Mutating a minibinder against MbtB

The target was phenyloxazoline synthase MbtB from Corynebacterium.

Target sequence: MSEQDDRTVGTVGTTGDAGGAVPAGAGTPGAGPAELDAVMDRLTAKVAGLMNIGVSEIDPEEELMDQGLDSVRLVEVVSFLREQGYRADFADLAEDSSLSAWRELLEDLGEDLGD

Starting binder sequence: SSPYDRVIAKARRLVDFNKRAIAANGGRPVPGKLSRKGIIALELLAAYASALKNGDLYMAETYRDNFLQLAPRLPEAERREVEEVYEEIERMVN

All structures and outcomes here were computed rather than measured, with each effect judged by comparing predicted interfaces.

The first variant carried Q69->D in binder helix 3, where glutamine hydrogen-bonded to the backbone of target F90 and A91 and rested against A91. The predicted complex was looser than with the starting sequence, which remained the parent sequence. Aspartate kept the hydrogen bonds but lay near target D89, suggesting repulsion between the negative charges.

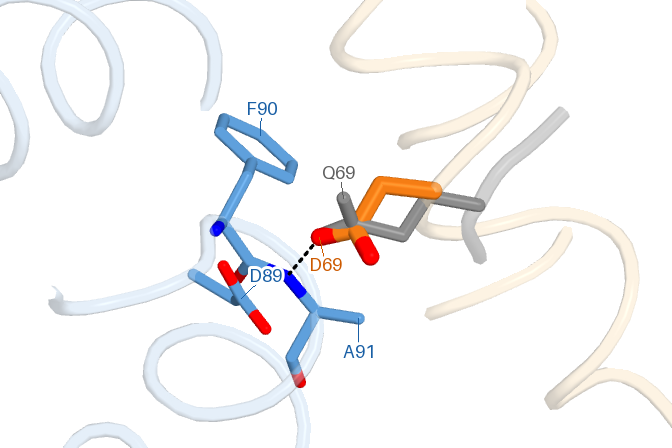
Q69->D beside target D89, F90 and A91, with the old side chain gray, the new one orange and target residues blue. Dashes in these pictures mark polar contacts in a single prediction; some don't hold up in repeat predictions, and the text doesn't count them.

Next came E43->M in binder helix 2, replacing a glutamate that hydrogen-bonded to target S71 while sitting near the like-charged D70. The mutation was predicted to reduce binding greatly. The binder could not be placed reliably, so loss of the polar contact was only a possible explanation.

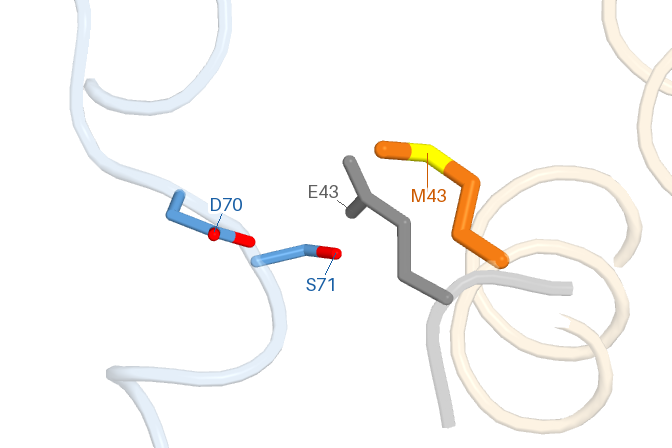
E43->M with target D70 and S71.

R36->P/E43->M repeated that mutation and also replaced a helix 2 arginine that formed a salt bridge with target D66. With both in place, predicted affinity fell steeply. The binding geometry was again uncertain. Proline can disrupt a helix, but E43->M had already done badly alone, leaving the proline's share unknown.

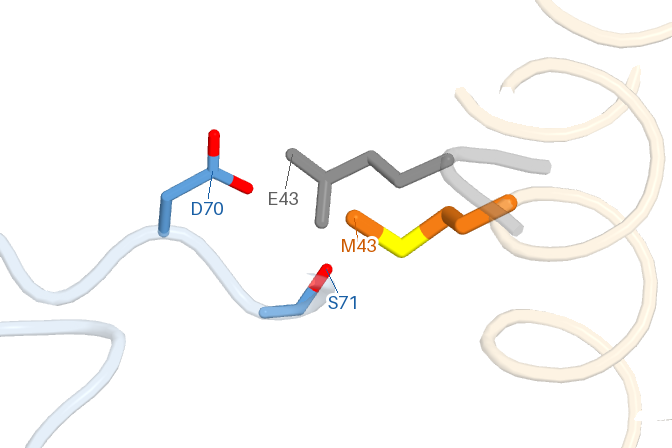
The E43->M mutation of this pair, with target D70 and S71.

I40->W changed a helix 2 isoleucine that lay against target M65, S71, F90 and A94. Given this mutation, the model expected improved binding, and the variant became the parent sequence. Tryptophan touched target M65, D70, S71, L74 and A94, hydrogen-bonded to the L69 backbone, and used its own backbone to bond with S71. Its broad ring probably filled this partly nonpolar surface better, outweighing the lost salt bridge between binder K37 and target E95.

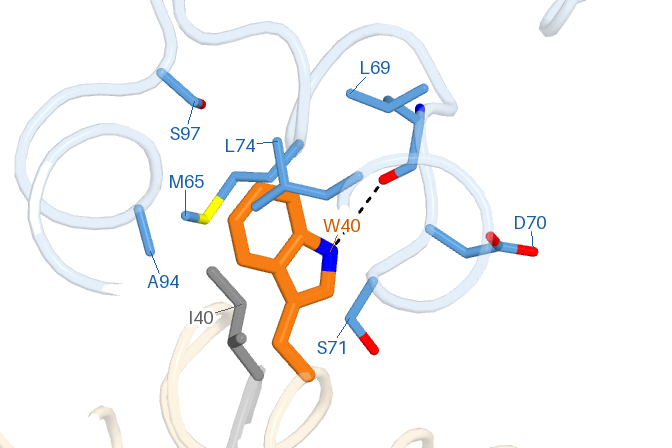
I40->W among target M65, L69, D70, S71, L74 and A94.

N66->W replaced a helix 3 asparagine that touched target F90. The modelled complex was much looser than with the parent sequence. Tryptophan reached target L74, V75 and V78 as well as F90, so wider contact was no guarantee of a better fit. Its bulk may have kept the helix from settling against the target.

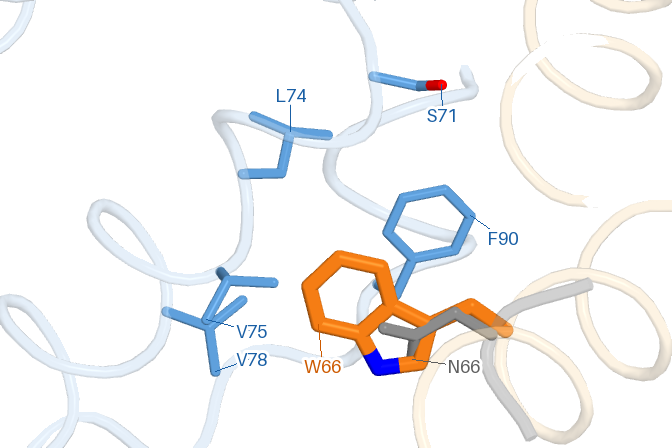
N66->W near target L74, V75, V78 and F90.

R36->Y exchanged the arginine that leaned on target M65 and formed the salt bridge with D66. In this binder, the mutation reduced predicted binding. Tyrosine still touched both residues but could not pair with the negative charge, which likely explained the loss.

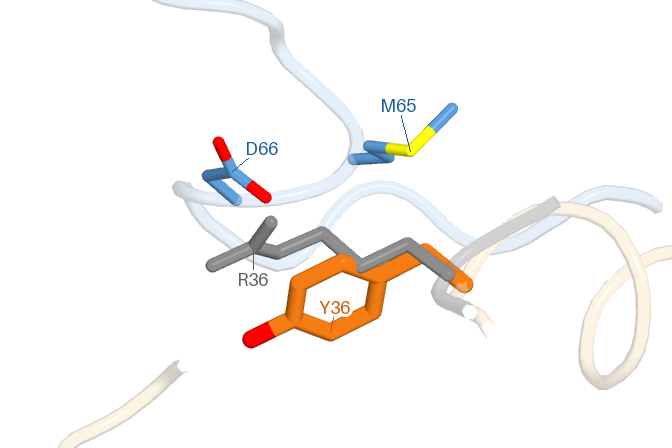
R36->Y beside target M65 and D66.

E43->P/L44->A altered neighbors in helix 2. The glutamate had touched target D70 and hydrogen-bonded to S71, while the leucine met S71 and F90. Where both mutations were made, computed affinity dropped sharply. Proline lay against target S71 and V72, and alanine still reached F90, but binder positions 43 and 40 lost their hydrogen bonds to the target. Helix distortion, thinner packing or both could have been responsible.

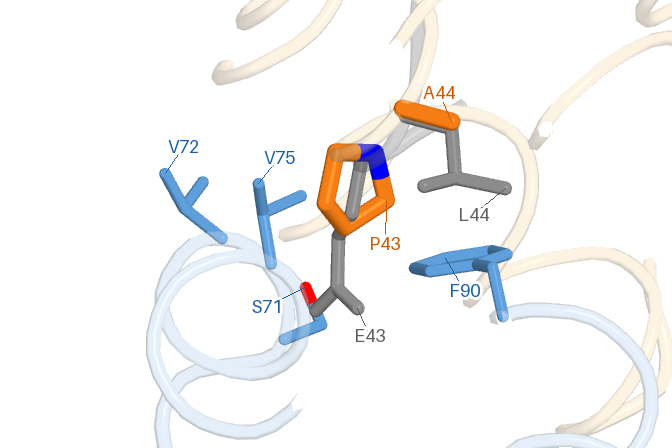
E43->P/L44->A near target S71, V72 and F90, with the old binder overlaid on the new pose.

N66->R/L70->I changed two helix 3 residues that both rested on target F90. Given this pair, the model expected diminished binding. Both replacements still touched F90, but the arginine came close to target R82. Charge repulsion or bulk was a plausible cause, although the isoleucine's effect could not be separated out.

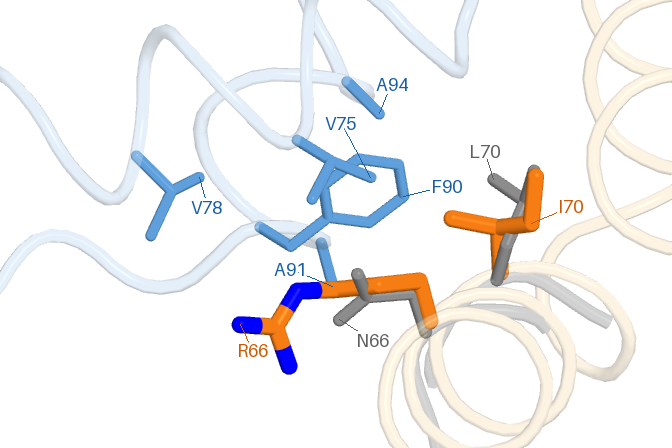
N66->R/L70->I with target V75, V78, F90, A91 and A94.

Y63->I replaced a helix 3 tyrosine lying against target V75. The predicted complex was far looser than with the parent sequence. Isoleucine made no consistent contact, suggesting that it was too short to reach this nonpolar patch.

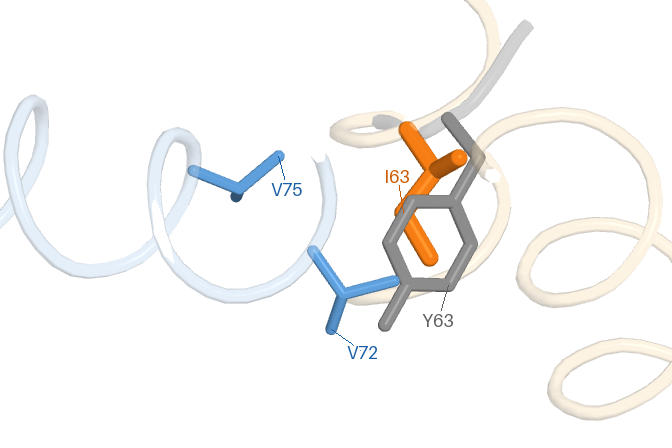
Y63->I with target V72 and V75.

N66->S returned to the asparagine beside target F90. This mutation was predicted to boost binding greatly, and it joined I40->W in the parent sequence. Serine still touched F90. Binder K37 gained a hydrogen bond to the target A94 backbone and binder Q69 regained packing with target A91, though binder R73 lost its salt bridge to target D92. A small side chain may have let the helices seat better, consistent with the poorer results for tryptophan and arginine here.

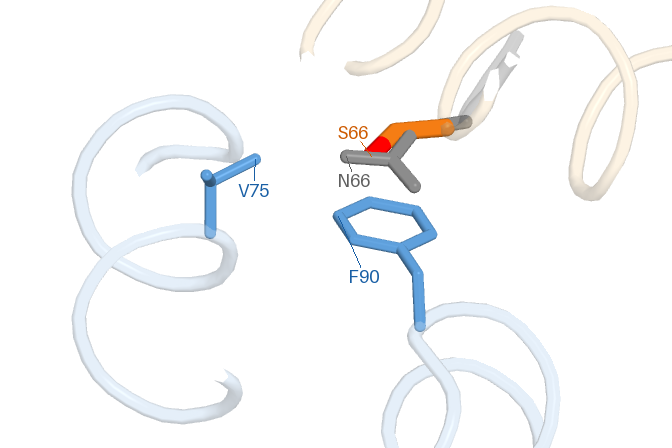
N66->S beside target V75 and F90.

S2->N changed a binder loop residue that had no lasting contact with the target. With this mutation, predicted affinity was essentially preserved, and the parent sequence was kept. Asparagine also stayed clear of the target, presumably why it mattered little.

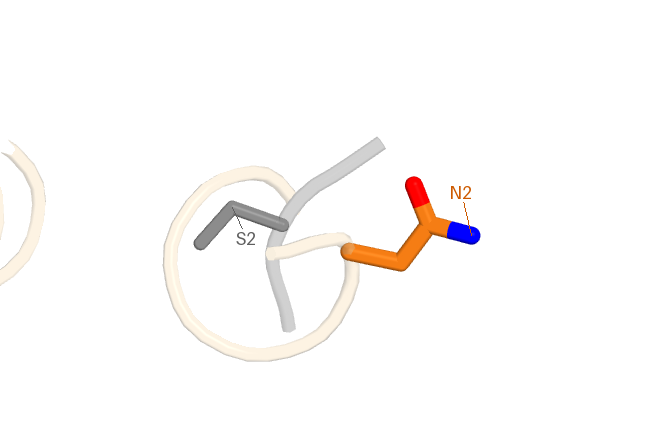
S2->N, with no target residue near enough to draw.

W40->T/Q69->F replaced both the tryptophan spanning target M65, S71, L74 and A94 and the glutamine bonded to the backbone of target F90 and A91. Given these mutations, the model expected greatly diminished binding. No dependable arrangement of the complex emerged. Losing the large ring was a reasonable suspect, but either mutation could have contributed.

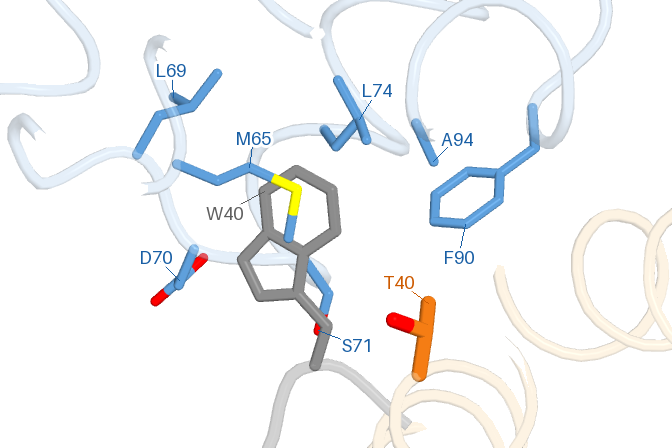
W40->T among target M65, S71, L74, F90 and A94.

E43->M/A47->D changed two helix 2 residues: the glutamate bonded to target S71 near D70, and an alanine that grazed target V72. The predicted complex was tighter than with the parent sequence, and both mutations were carried forward. Methionine lay against target D70 and hydrogen-bonded through its backbone to S71, while the new aspartate also bonded to S71. The pair may have relieved repulsion while keeping a polar partner for that serine. E43->M alone had fared badly, but in a binder that also lacked W40 and S66, so the reversal could not be assigned to A47->D alone.

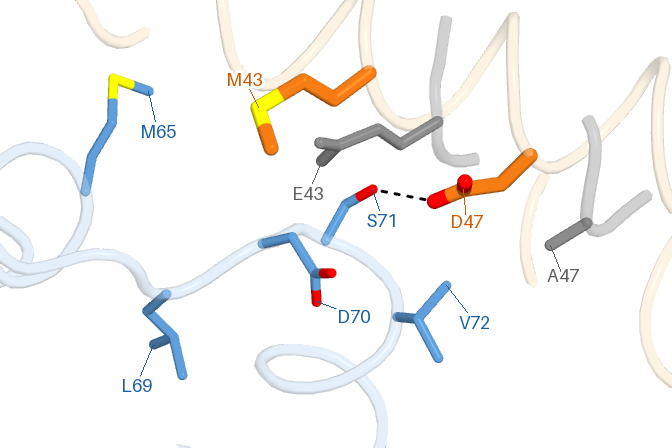
E43->M/A47->D near target D70, S71 and V72.

L44->S/R73->F replaced the leucine against target S71 and F90, and a helix 3 arginine that now formed salt bridges with target D89 and D92. In this binder, the pair reduced predicted binding. Serine hydrogen-bonded to target S71 but no longer reached F90, and phenylalanine touched only A91. Lost packing and lost charge pairing were both plausible costs.

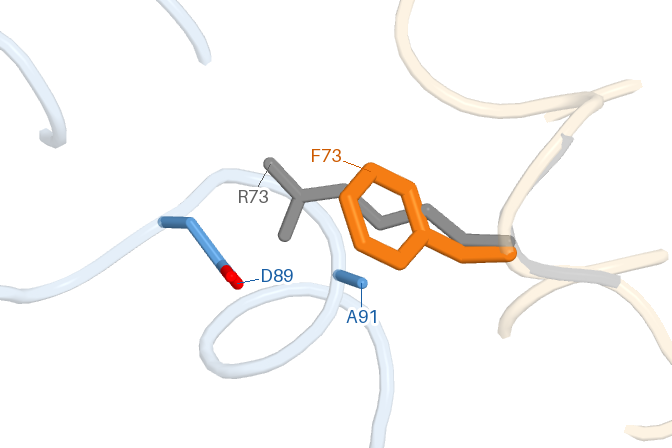
R73->F near target D89 and A91, with the old binder overlaid on the new pose.

Q69->A shortened the glutamine, which by now touched target D89 and bonded to the F90 backbone. Where this mutation was made, computed affinity held about level, and the parent sequence stayed unchanged. Alanine only brushed target A91, suggesting that the hydrogen bond was dispensable.

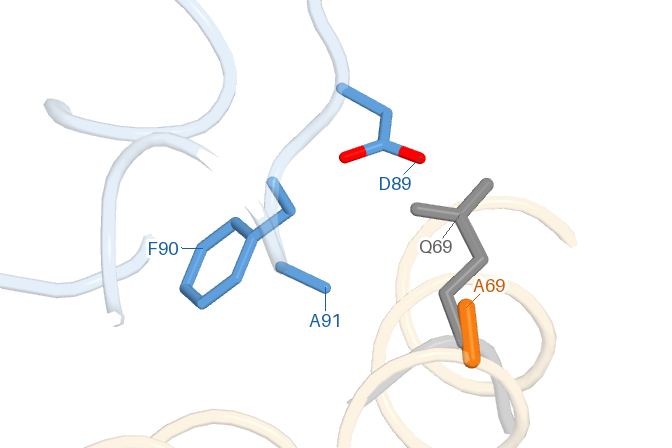
Q69->A beside target D89, F90 and A91.

R36->K/W40->F changed the arginine contacting target E63, M65 and D66, and the tryptophan, whose contacts now included target F90 and S97. Given the pair, the model expected much weaker binding. It could not settle on a placement for the binder. Keeping a positive charge and an aromatic ring was apparently not enough, though the separate effects were unknown.

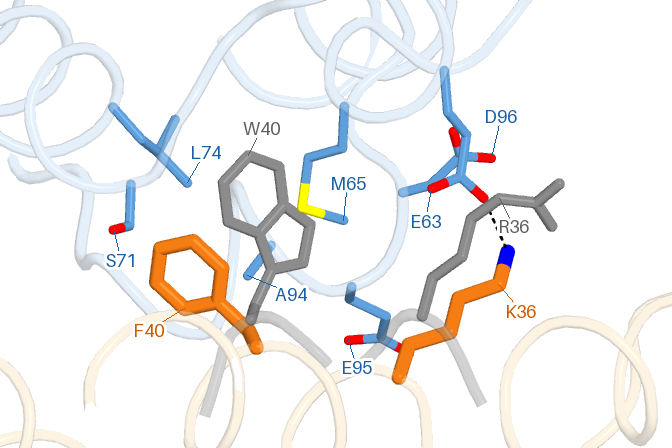
R36->K/W40->F with target E63, M65, S71, L74, A94 and E95.

W40->M changed only the tryptophan, nestled among target M65, L69, D70, S71, L74, F90, A94 and S97. The modelled complex was far looser than with the parent sequence. Its geometry was too uncertain to assign contacts, but a slender, flexible side chain probably could not stand in for the broad ring.

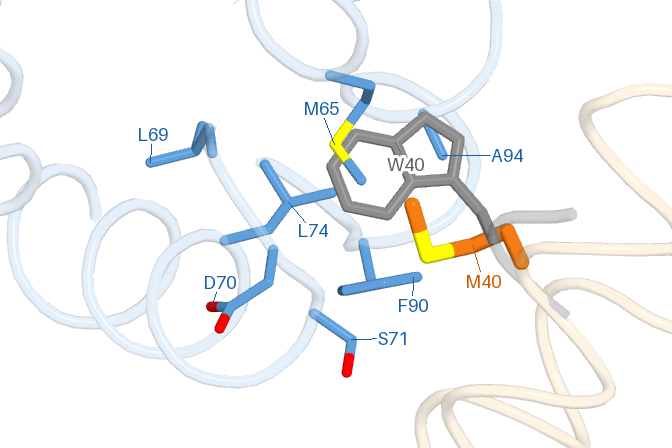
W40->M among target M65, L69, L74, F90 and A94.

R36->W/Q69->I replaced the arginine paired with target D66 and the glutamine bonded to the target F90 backbone. These mutations were predicted to reduce binding greatly. Tryptophan touched target E63, M65 and D66 without a salt bridge, and isoleucine only skimmed D89 and A91. As with tyrosine at position 36, the missing charge may have mattered, but the isoleucine could have shared the blame.

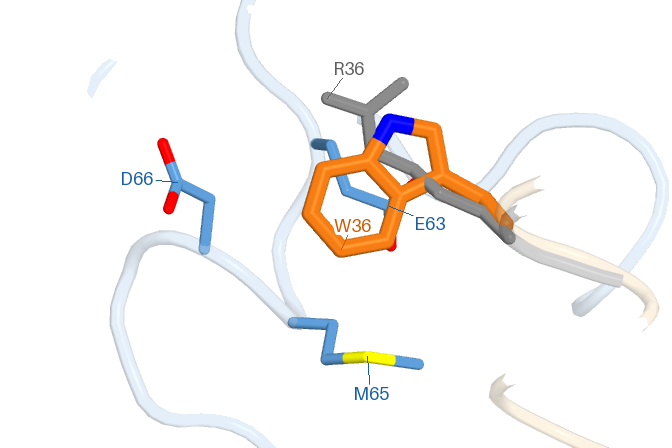
R36->W beside target E63, M65 and D66.

The best design overall carried I40->W/E43->M/A47->D/N66->S. Its interface was modelled with confidence, and its predicted binding was far better than that of the starting binder.

Final binder sequence: SSPYDRVIAKARRLVDFNKRAIAANGGRPVPGKLSRKGIWALMLLADYASALKNGDLYMAETYRDSFLQLAPRLPEAERREVEEVYEEIERMVN

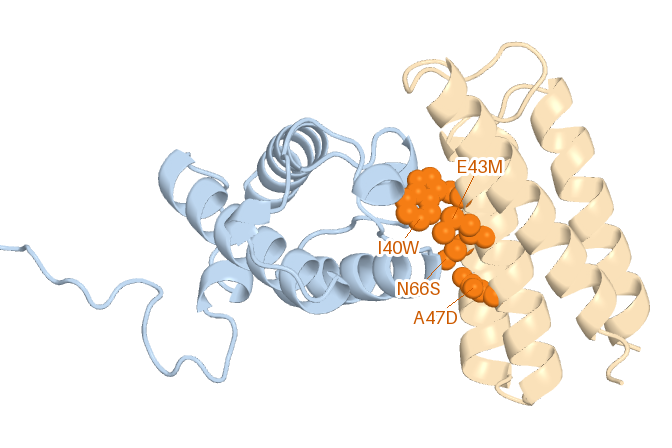
The final complex, with the target pale blue, the binder pale orange and the mutated side chains as orange spheres.

The predictions favored an interface carried by binder helices 2 and 3. The clearest preferences were tryptophan at position 40, against target M65, L74, F90 and A94, a small serine at 66 beside target F90, and tyrosine at 63 reaching target V72 and V75. Arginine at 36 suited target D66. Methionine at 43 and aspartate at 47 were favored together around target D70 and S71. Leucine at 44 against target F90, and arginine at 73 facing target D89 and D92, were supported only by paired mutations.

Binder position 69 tolerated alanine, but the predictions argued against an acid there, near target D89. They also disfavored smaller residues at 40, bulk at 66, isoleucine at 63, an uncharged ring at 36, methionine at 43 alone in the starting binder, and the variants that put proline in helix 2.